The target is the bacterial NADH-quinone oxidoreductase subunit NuoE: MNSPGGRDPVLGRAGEHAGSEGKDHKCDCAEAYREIDRVIQAHKGEKDSLIEVLHYVQERLGYIPKDVQVRIAQTLGVSLTEVYGVVSFYNAFSEKPKGKHVISCCQGTACYVRGAPDVLARLEKELGIKAGDTTEDGLFSLEVVRCLGACGLAPVITVGAETHGRMTPDKVPVILEKVKRGGGEIEKVAGS

The starting design is a 64-residue minibinder: SPFSKRFFKNLYRIYKIMKRRGPGSEKKMRKNLRKLKRLAKTKEEKRVVRKVERMYRKEYLEQQ

Co-folded model of the target and the binder:
């Protein structure tokens, strides 16, 4: 029963019957998708606008969902394979939701011999996820990266734009808690 | 900070060059990287140029 006019019909949530429900202002996903669709439609047939549209979606959602990729392909007139290719090619785009703060744990040779695996194990334990995943609350994503020659700082992690060298497992909870306190509020302050 | 439409179009061309990888693709890549650098006016655009240059170095130069 997949009626577009009643996508849940209803939009899946009682909230889409706004007049009687009264409180649908917090439906972030549905509103975001409507805005994204409007932008995609504004570029109908414009094949060369592919990266511009993908950039808008990435900025609005933090990732580019598969159904949005299909919509972009259909509307702009570009094959889905090409859309996926661009999304996969540029590290700025991702197909999976990224956490608000991305943690990159270096596992290059210098970091490895100085204890990076123990740091990674502690990150996985504290976050409750494996490398490559995002926490259920959407706050953190965890990635493994190669060391870029920072031997004097090994083991190294980054949290968003901040680099943390000489890591030990014991430092992990401290850093995570600091980011949780500052991350949400820092984002608000930067926006004001 | 906006990205210019021409900047995005040139990024798309760079993707196509790297995807196809044929005779003369490195030369085309260098030419289009220079064009991308000329098109970059904002800090945001220049930051993307640095990332693309890093990708080029890894793909064409460090794999000697």
């Amino acid at each position: 029963m997949n009626s577009p006019g009643g996508r849940d019909p209803v939009l899946g949530r009682a909230g889409e019957h706004a007049g009687s429900e009264g409180k649908d202002h917090k439906c972030d996903c549905a509103e975001a998708y409507r805005e994204i669709d409007r932008v995609i439609q504004a570029h109908k047939g414009e094949k060369d606008s592919l990266i511009e549209v993908l950039h808008y979606v990435q900025e609005r959602l933090g990732y580019i969902p598969k159904d949005v990729q299909v919509r972009i392909a259909q509307t702009l007139g570009v094959s889905l394979t090409e859309v996926y290719g661009v999304v996969s090619f540029y590290n700025a785009f991702s197909e999976k939701p990224k956490g608000k703060h991305v943690i990159s744990c270096c596992q290059g040779t210098a970091c490895y011999v100085r204890g990076a695996p123990d740091v990674l194990a502690r990150l996985e334990k504290e976050l409750g996820i494996k490398a490559g995943d995002t926490t259920e609350d959407g706050l953190f994503s965890l990635e493994v990266v190669r060391c870029l020659g920072a031997c004097g700082l090994a083991p190294v992690i980054t949290v968003g734009a901040e680099t943390h060298g000489r890591m030990t497992p014991d430092k992990v909870p401290v850093i995570l808690e600091k980011v949780k306190r500052g991350g949400g509020e820092i984002e608000k302050v930067a926006g004001s | 900070s906006p990205f210019s439409k021409r900047f995005f179009k040139n990024l798309y061309r760079i993707y196509k060059i790297m995807k196809r990888r044929g005779p003369g693709s490195e030369k085309k890549m260098r030419k289009n990287l220079r064009k991308l650098k000329r098109l970059a006016k904002t800090k945001e655009e220049k930051r993307v140029v640095r990332k693309v240059e890093r990708m080029y170095r890894k793909e064409y130069l460090e794999q000697q």

The site on NuoE is mostly helical. Ile51 and Val86 offer nonpolar surface, Phe89 and Tyr90 add aromatic rings, and Asp48, Glu52 and Glu82 supply negative charge. The binder meets it mainly through helix 1, with help from Phe3 in the preceding loop and Met55 in helix 3. All structures and binding outcomes here are computed predictions, with no measurement behind them.

The first design combines Phe8Asn and Lys9Ser, and its predicted hold on the target is far looser than the starting design's. Originally, these helix 1 residues cover adjoining parts of the target, Phe8 lying against Ile51, Glu52 and His55, and Lys9 against Asp48. With small polar replacements, the binder cannot be placed reliably. Lost packing is a likely cause, though either substitution could be responsible.

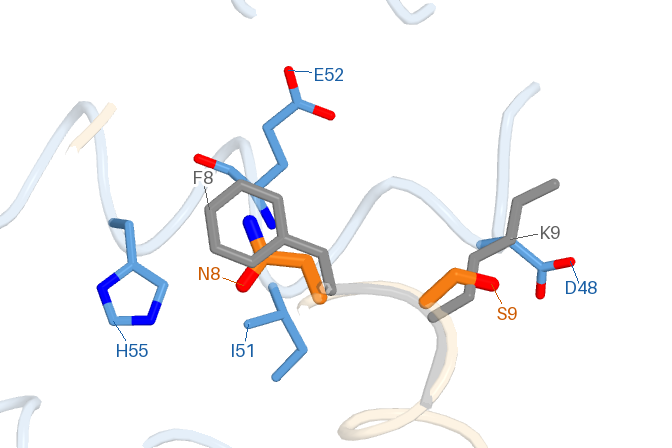
Phe8Asn and Lys9Ser, with old side chains in gray, new ones in orange, and target residues Asp48, Ile51, Glu52 and His55 in blue. These views use one predicted model apiece and draw its polar contacts as dashes; the discussion ignores those that don't recur across predictions.

Next comes Tyr12Ile with Lys16Arg, whose modelled binding is far weaker than that of the best design so far, still the start. From helix 1, Tyr12 touches the target's Asp48, Leu50, Ile51, Glu82 and Val86 and hydrogen-bonds to Glu82, which binder Lys16 only grazes. The variant has no dependable bound position. Isoleucine lacks tyrosine's reach and hydroxyl, making it the likelier culprit, but it is not tested alone.

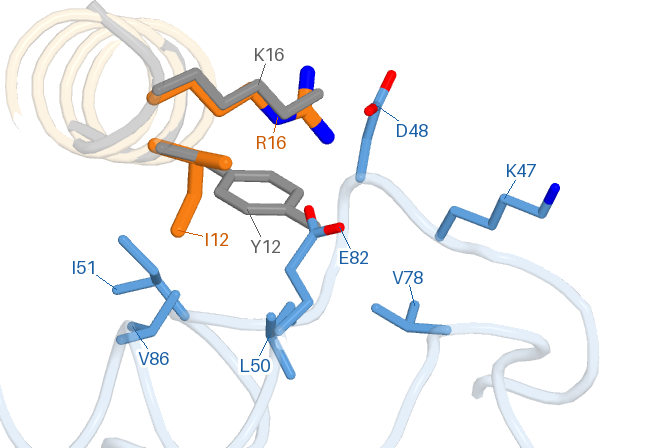
Tyr12Ile and Lys16Arg laid onto the earlier pose, near target residues including Asp48, Leu50, Ile51, Glu82 and Val86.

Tyr15Ser is expected to weaken binding greatly. Tyr15, farther along helix 1, rests on the target's Gly85, Val86, Phe89 and Tyr90, and with serine no convincing complex forms. Glycine leaves room on a helix surface for a broad ring to settle, and serine is probably too short to fill that space.

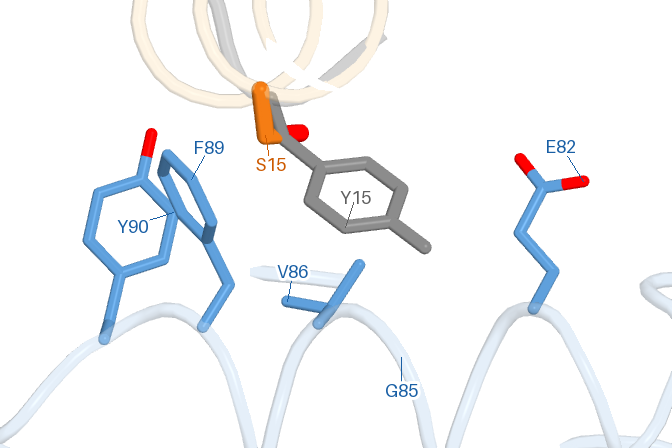
Tyr15Ser laid onto the earlier pose, with target residues Glu82, Gly85, Val86, Phe89 and Tyr90.

With Phe3Met and Tyr12Glu, the binder is predicted to grip far worse than the start. Its placement becomes uncertain without the rings of Phe3, against target His55, and Tyr12, among the target's nonpolar and acidic side chains. Glutamate at position 12 would bring negative charge close to the target's Asp48 and Glu82, a plausible penalty, although Phe3Met may also contribute.

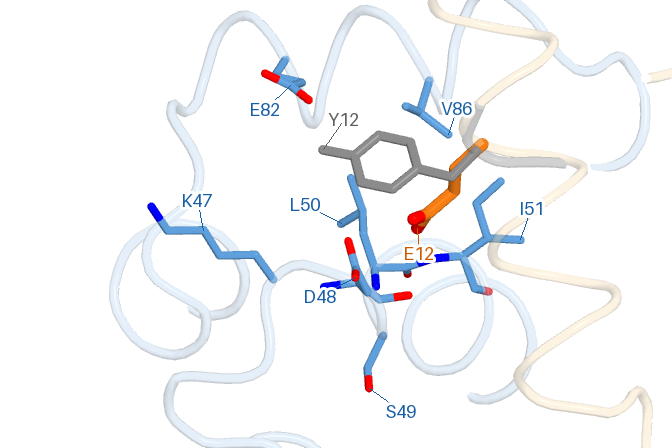
Tyr12Glu laid onto the earlier pose, near target residues including Asp48, Leu50, Ile51 and Glu82.

Set against the starting design, the Phe8Val variant is computed to bind far more weakly. No trustworthy arrangement replaces the one in which Phe8 covers the target's Ile51, Glu52 and His55. Since valine is also nonpolar, this position appears to need the ring's size or flat shape. Valine's poor fit to helices may add to the loss.

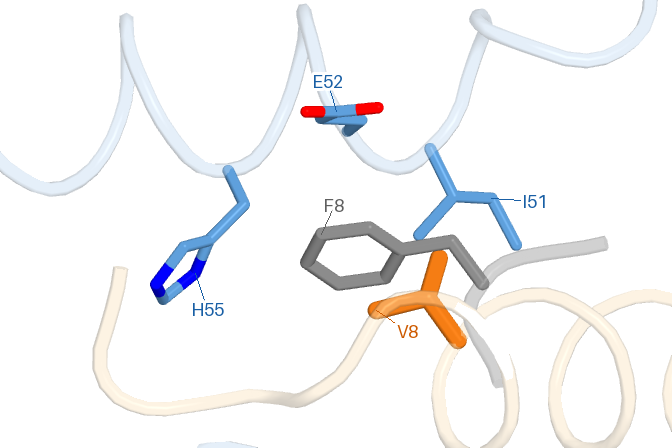
Phe8Val beside target residues Ile51, Glu52 and His55.

The substitution Met55Tyr leaves the predicted hold about the same. In helix 3, Met55 leans on the target's Phe89 and Tyr90, while tyrosine keeps only Phe89 and the binder shifts. This position seems able to accommodate a different large side chain, but nothing is gained and methionine stays.

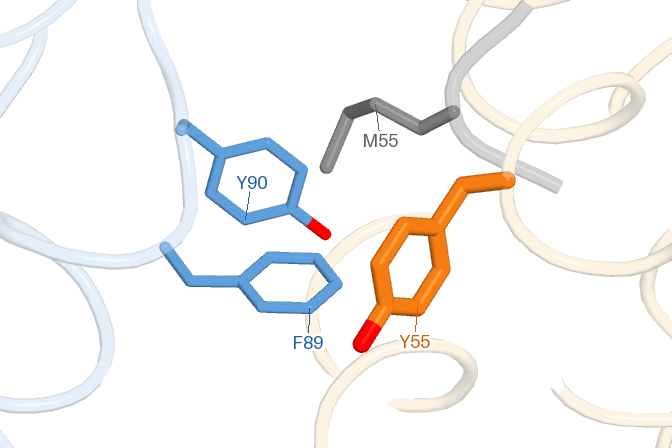
Met55Tyr beside target residues Phe89 and Tyr90.

For the Glu53Tyr design, modelled binding is stronger than that of the best design so far. Neither residue at this helix 3 position makes lasting contact with the target, so contacts do not explain the gain. Removing a negative charge might suit an acidic site, or tyrosine might help the binder's own packing. Glu53Tyr is carried forward.

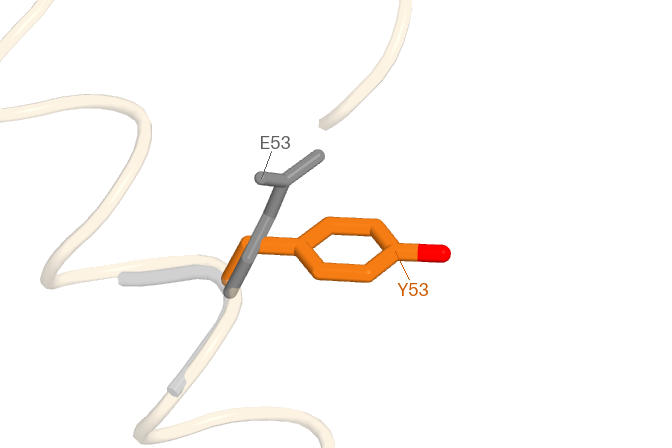
Glu53Tyr, with no target residue close enough to be drawn.

Adding Phe8Leu and Tyr12Arg to the Glu53Tyr design is expected to weaken binding greatly. Both original rings meet the target's Ile51, and without them the binder finds no reliable seat. Arginine could in principle pair with the target's Asp48 or Glu82, but any such attraction appears insufficient to offset the combined changes.

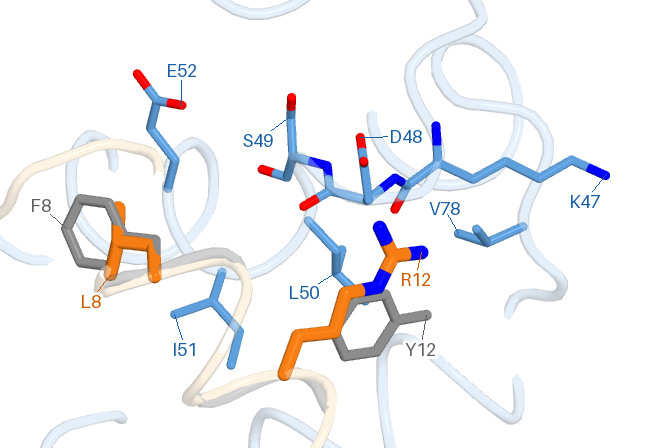
Phe8Leu and Tyr12Arg laid onto the earlier pose, near target residues including Asp48, Leu50, Ile51 and Glu52.

With Asn10Leu and Lys51Val, the binder is predicted to grip better than the best design so far. Position 10 in helix 1 and position 51 in helix 3 have no persistent target contact before or after. The more hydrophobic side chains may steady the binder's fold, but that is conjecture, and their effects cannot be separated. Both are kept alongside Glu53Tyr.

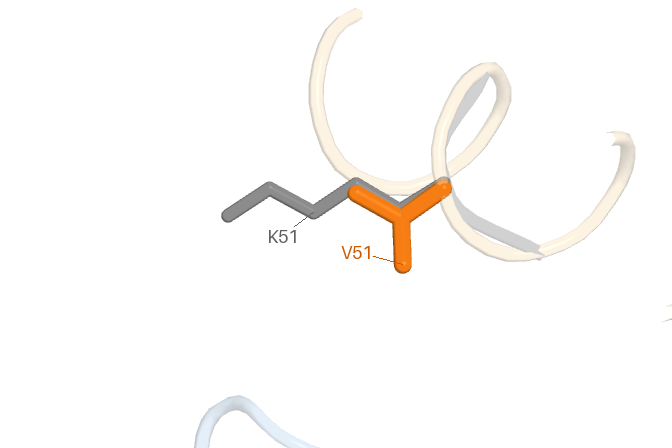
Lys51Val, with no target residue near enough to show.

Compared with that updated design, a variant carrying Lys5Ile and Leu11Tyr is computed to bind far more weakly. In helix 1, Lys5 forms a salt bridge with target Glu52, while Leu11 nestles against the target's Ile51 and Tyr90 and makes a backbone hydrogen bond to the latter. The variant's bound position is unresolved. Isoleucine cannot make the salt bridge and tyrosine may crowd leucine's space, so either could account for the loss.

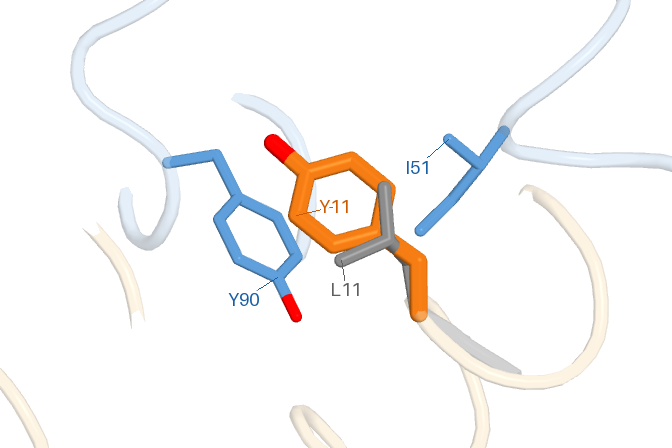
Leu11Tyr laid onto the earlier pose, with target residues Ile51 and Tyr90.

The next substitutions are Lys19Ala and Glu45Gly, and the predicted hold is tighter than that of the best design so far. Neither position 19 in helix 1 nor position 45 in helix 3 consistently touches the target in either design, which leaves the improvement unexplained by their contacts. The pair is carried forward with Asn10Leu, Lys51Val and Glu53Tyr.

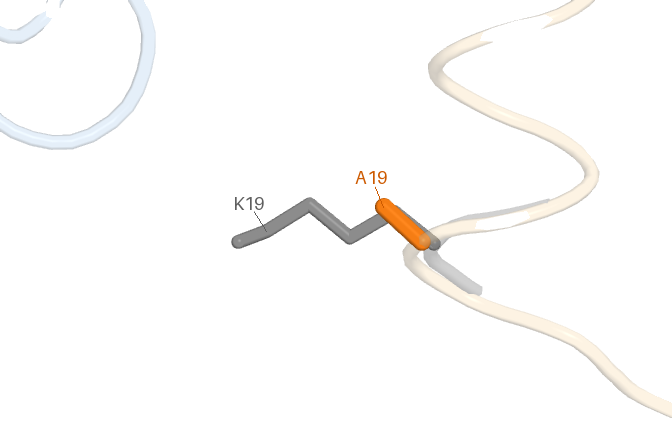
Lys19Ala, with the old binder laid onto the new pose and no target residue close enough to be drawn.

For Phe8Arg together with Met18Val, modelled binding is far weaker than that of the best design so far. The pair alters both ends of helix 1's binding face, where Phe8 meets the target's Ile51, Glu52 and His55 and Met18 meets its Phe89. No credible placement emerges. Arginine may be a poor stand-in for the ring despite the nearby acid, and valine may fall short of Phe89.

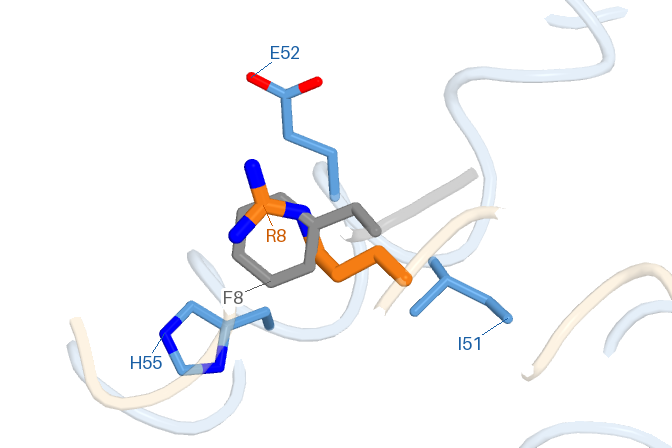
Phe8Arg beside target residues Ile51, Glu52 and His55.

Phe8Leu on its own is expected to weaken binding greatly. Leucine still touches the target's Ile51, Glu52 and His55, and binder Lys9 gains a hydrogen bond to target Ser49 and a salt bridge with Glu52. However, binder Leu11 loses its packing against Ile51. Reaching the same neighbours is apparently not enough: the flat ring probably provides a fit that leucine and the added polar contacts cannot match.

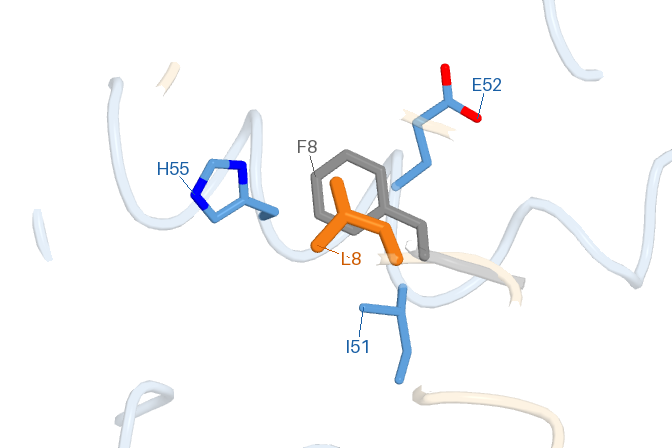
Phe8Leu beside target residues Ile51, Glu52 and His55.

With Phe8Asn and Lys58Gly, the binder is predicted to grip far worse than the best design so far. It shifts, and Asn8 exchanges the ring's contacts for packing against target Ser49 and a hydrogen bond to Glu52. In helix 3, Gly58 brushes the target's Asn91 and Ala92, whereas lysine had no stable contact. Binder Phe3 also reaches Glu52, and Tyr15 hydrogen-bonds to the target backbone at Gly85 and Val86. In return, the binder loses the salt bridges from Lys5 to Glu52 and Lys9 to Asp48, along with Leu11's backbone hydrogen bond to Tyr90. The result fits the other Phe8 replacements, though glycine could also loosen helix 3.

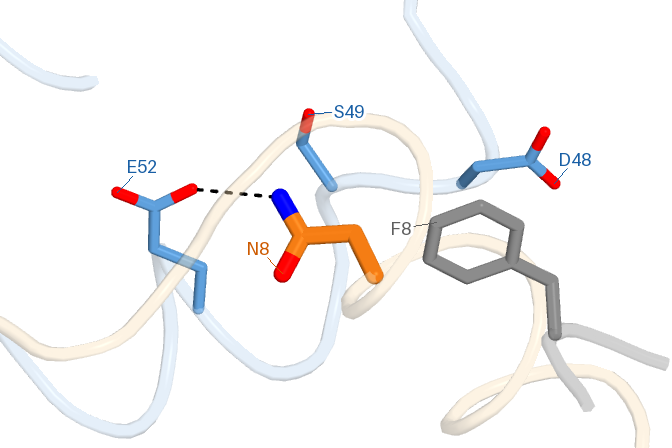
Phe8Asn, with the old binder laid onto the new pose, near target residues Asp48, Ser49 and Glu52.

Set against the best design so far, the Ser1His and Lys9Gly variant is computed to bind far more weakly. At the binder's tip, a glancing contact with target His55 becomes one with Glu52. Lys9 both lies against target Asp48 and forms a salt bridge with it, and glycine keeps neither interaction. That loss, with glycine's tendency to destabilize helices, is the more plausible cause, although it is not isolated.

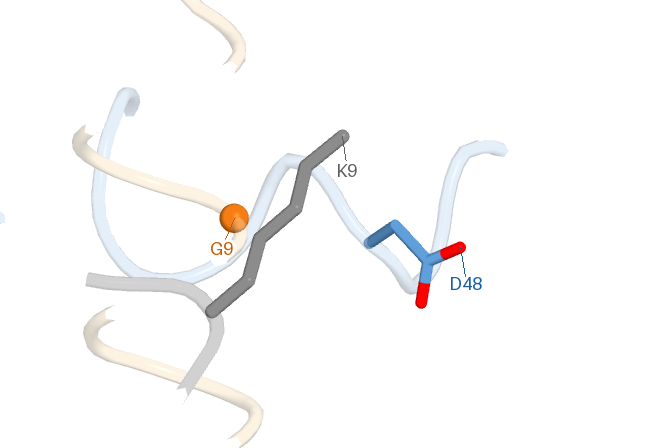
Lys9Gly beside target residue Asp48.

The best design overall carries Asn10Leu, Lys19Ala, Glu45Gly, Lys51Val and Glu53Tyr: SPFSKRFFKLLYRIYKIMARRGPGSEKKMRKNLRKLKRLAKTKEGKRVVRVVYRMYRKEYLEQQ

It is predicted to bind far better than the start, with a confidently modelled interface, although none of the substituted residues steadily touches the target. Its Lys5, Lys9 and Arg20 form salt bridges with the target's Glu52, Asp48 and Glu82, respectively. Binder Tyr15 now rests against Glu82, and neither it nor Met55 retains packing against target Tyr90.

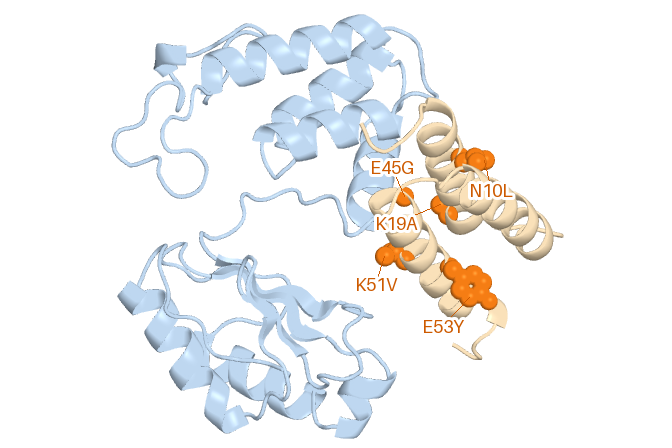
The final complex, with the target in pale blue, the binder in pale orange and side chains that differ from the start as orange spheres.

Against this target, the predictions favor a helix with an aromatic face flanked by positive charges. The clearest requirements, supported by single substitutions, are phenylalanine at binder position 8, over the target's Ile51, Glu52 and His55, and a large side chain like tyrosine at 15, over Gly85, Val86 and Phe89. Paired substitutions suggest keeping tyrosine at 12 for its packing and hydrogen bond to target Glu82, leucine at 11 against Ile51 and Tyr90, and lysines at 5 and 9 opposite the acids. Binder Phe3, Met18 and Met55 supply further nonpolar contact, and position 55 tolerates tyrosine. The predictions argue against trading the central rings for small, aliphatic or charged residues, even arginine near the acids. They favor preserving that face and seeking gains at positions outside the interface, where each retained change here removes a charged or polar side chain.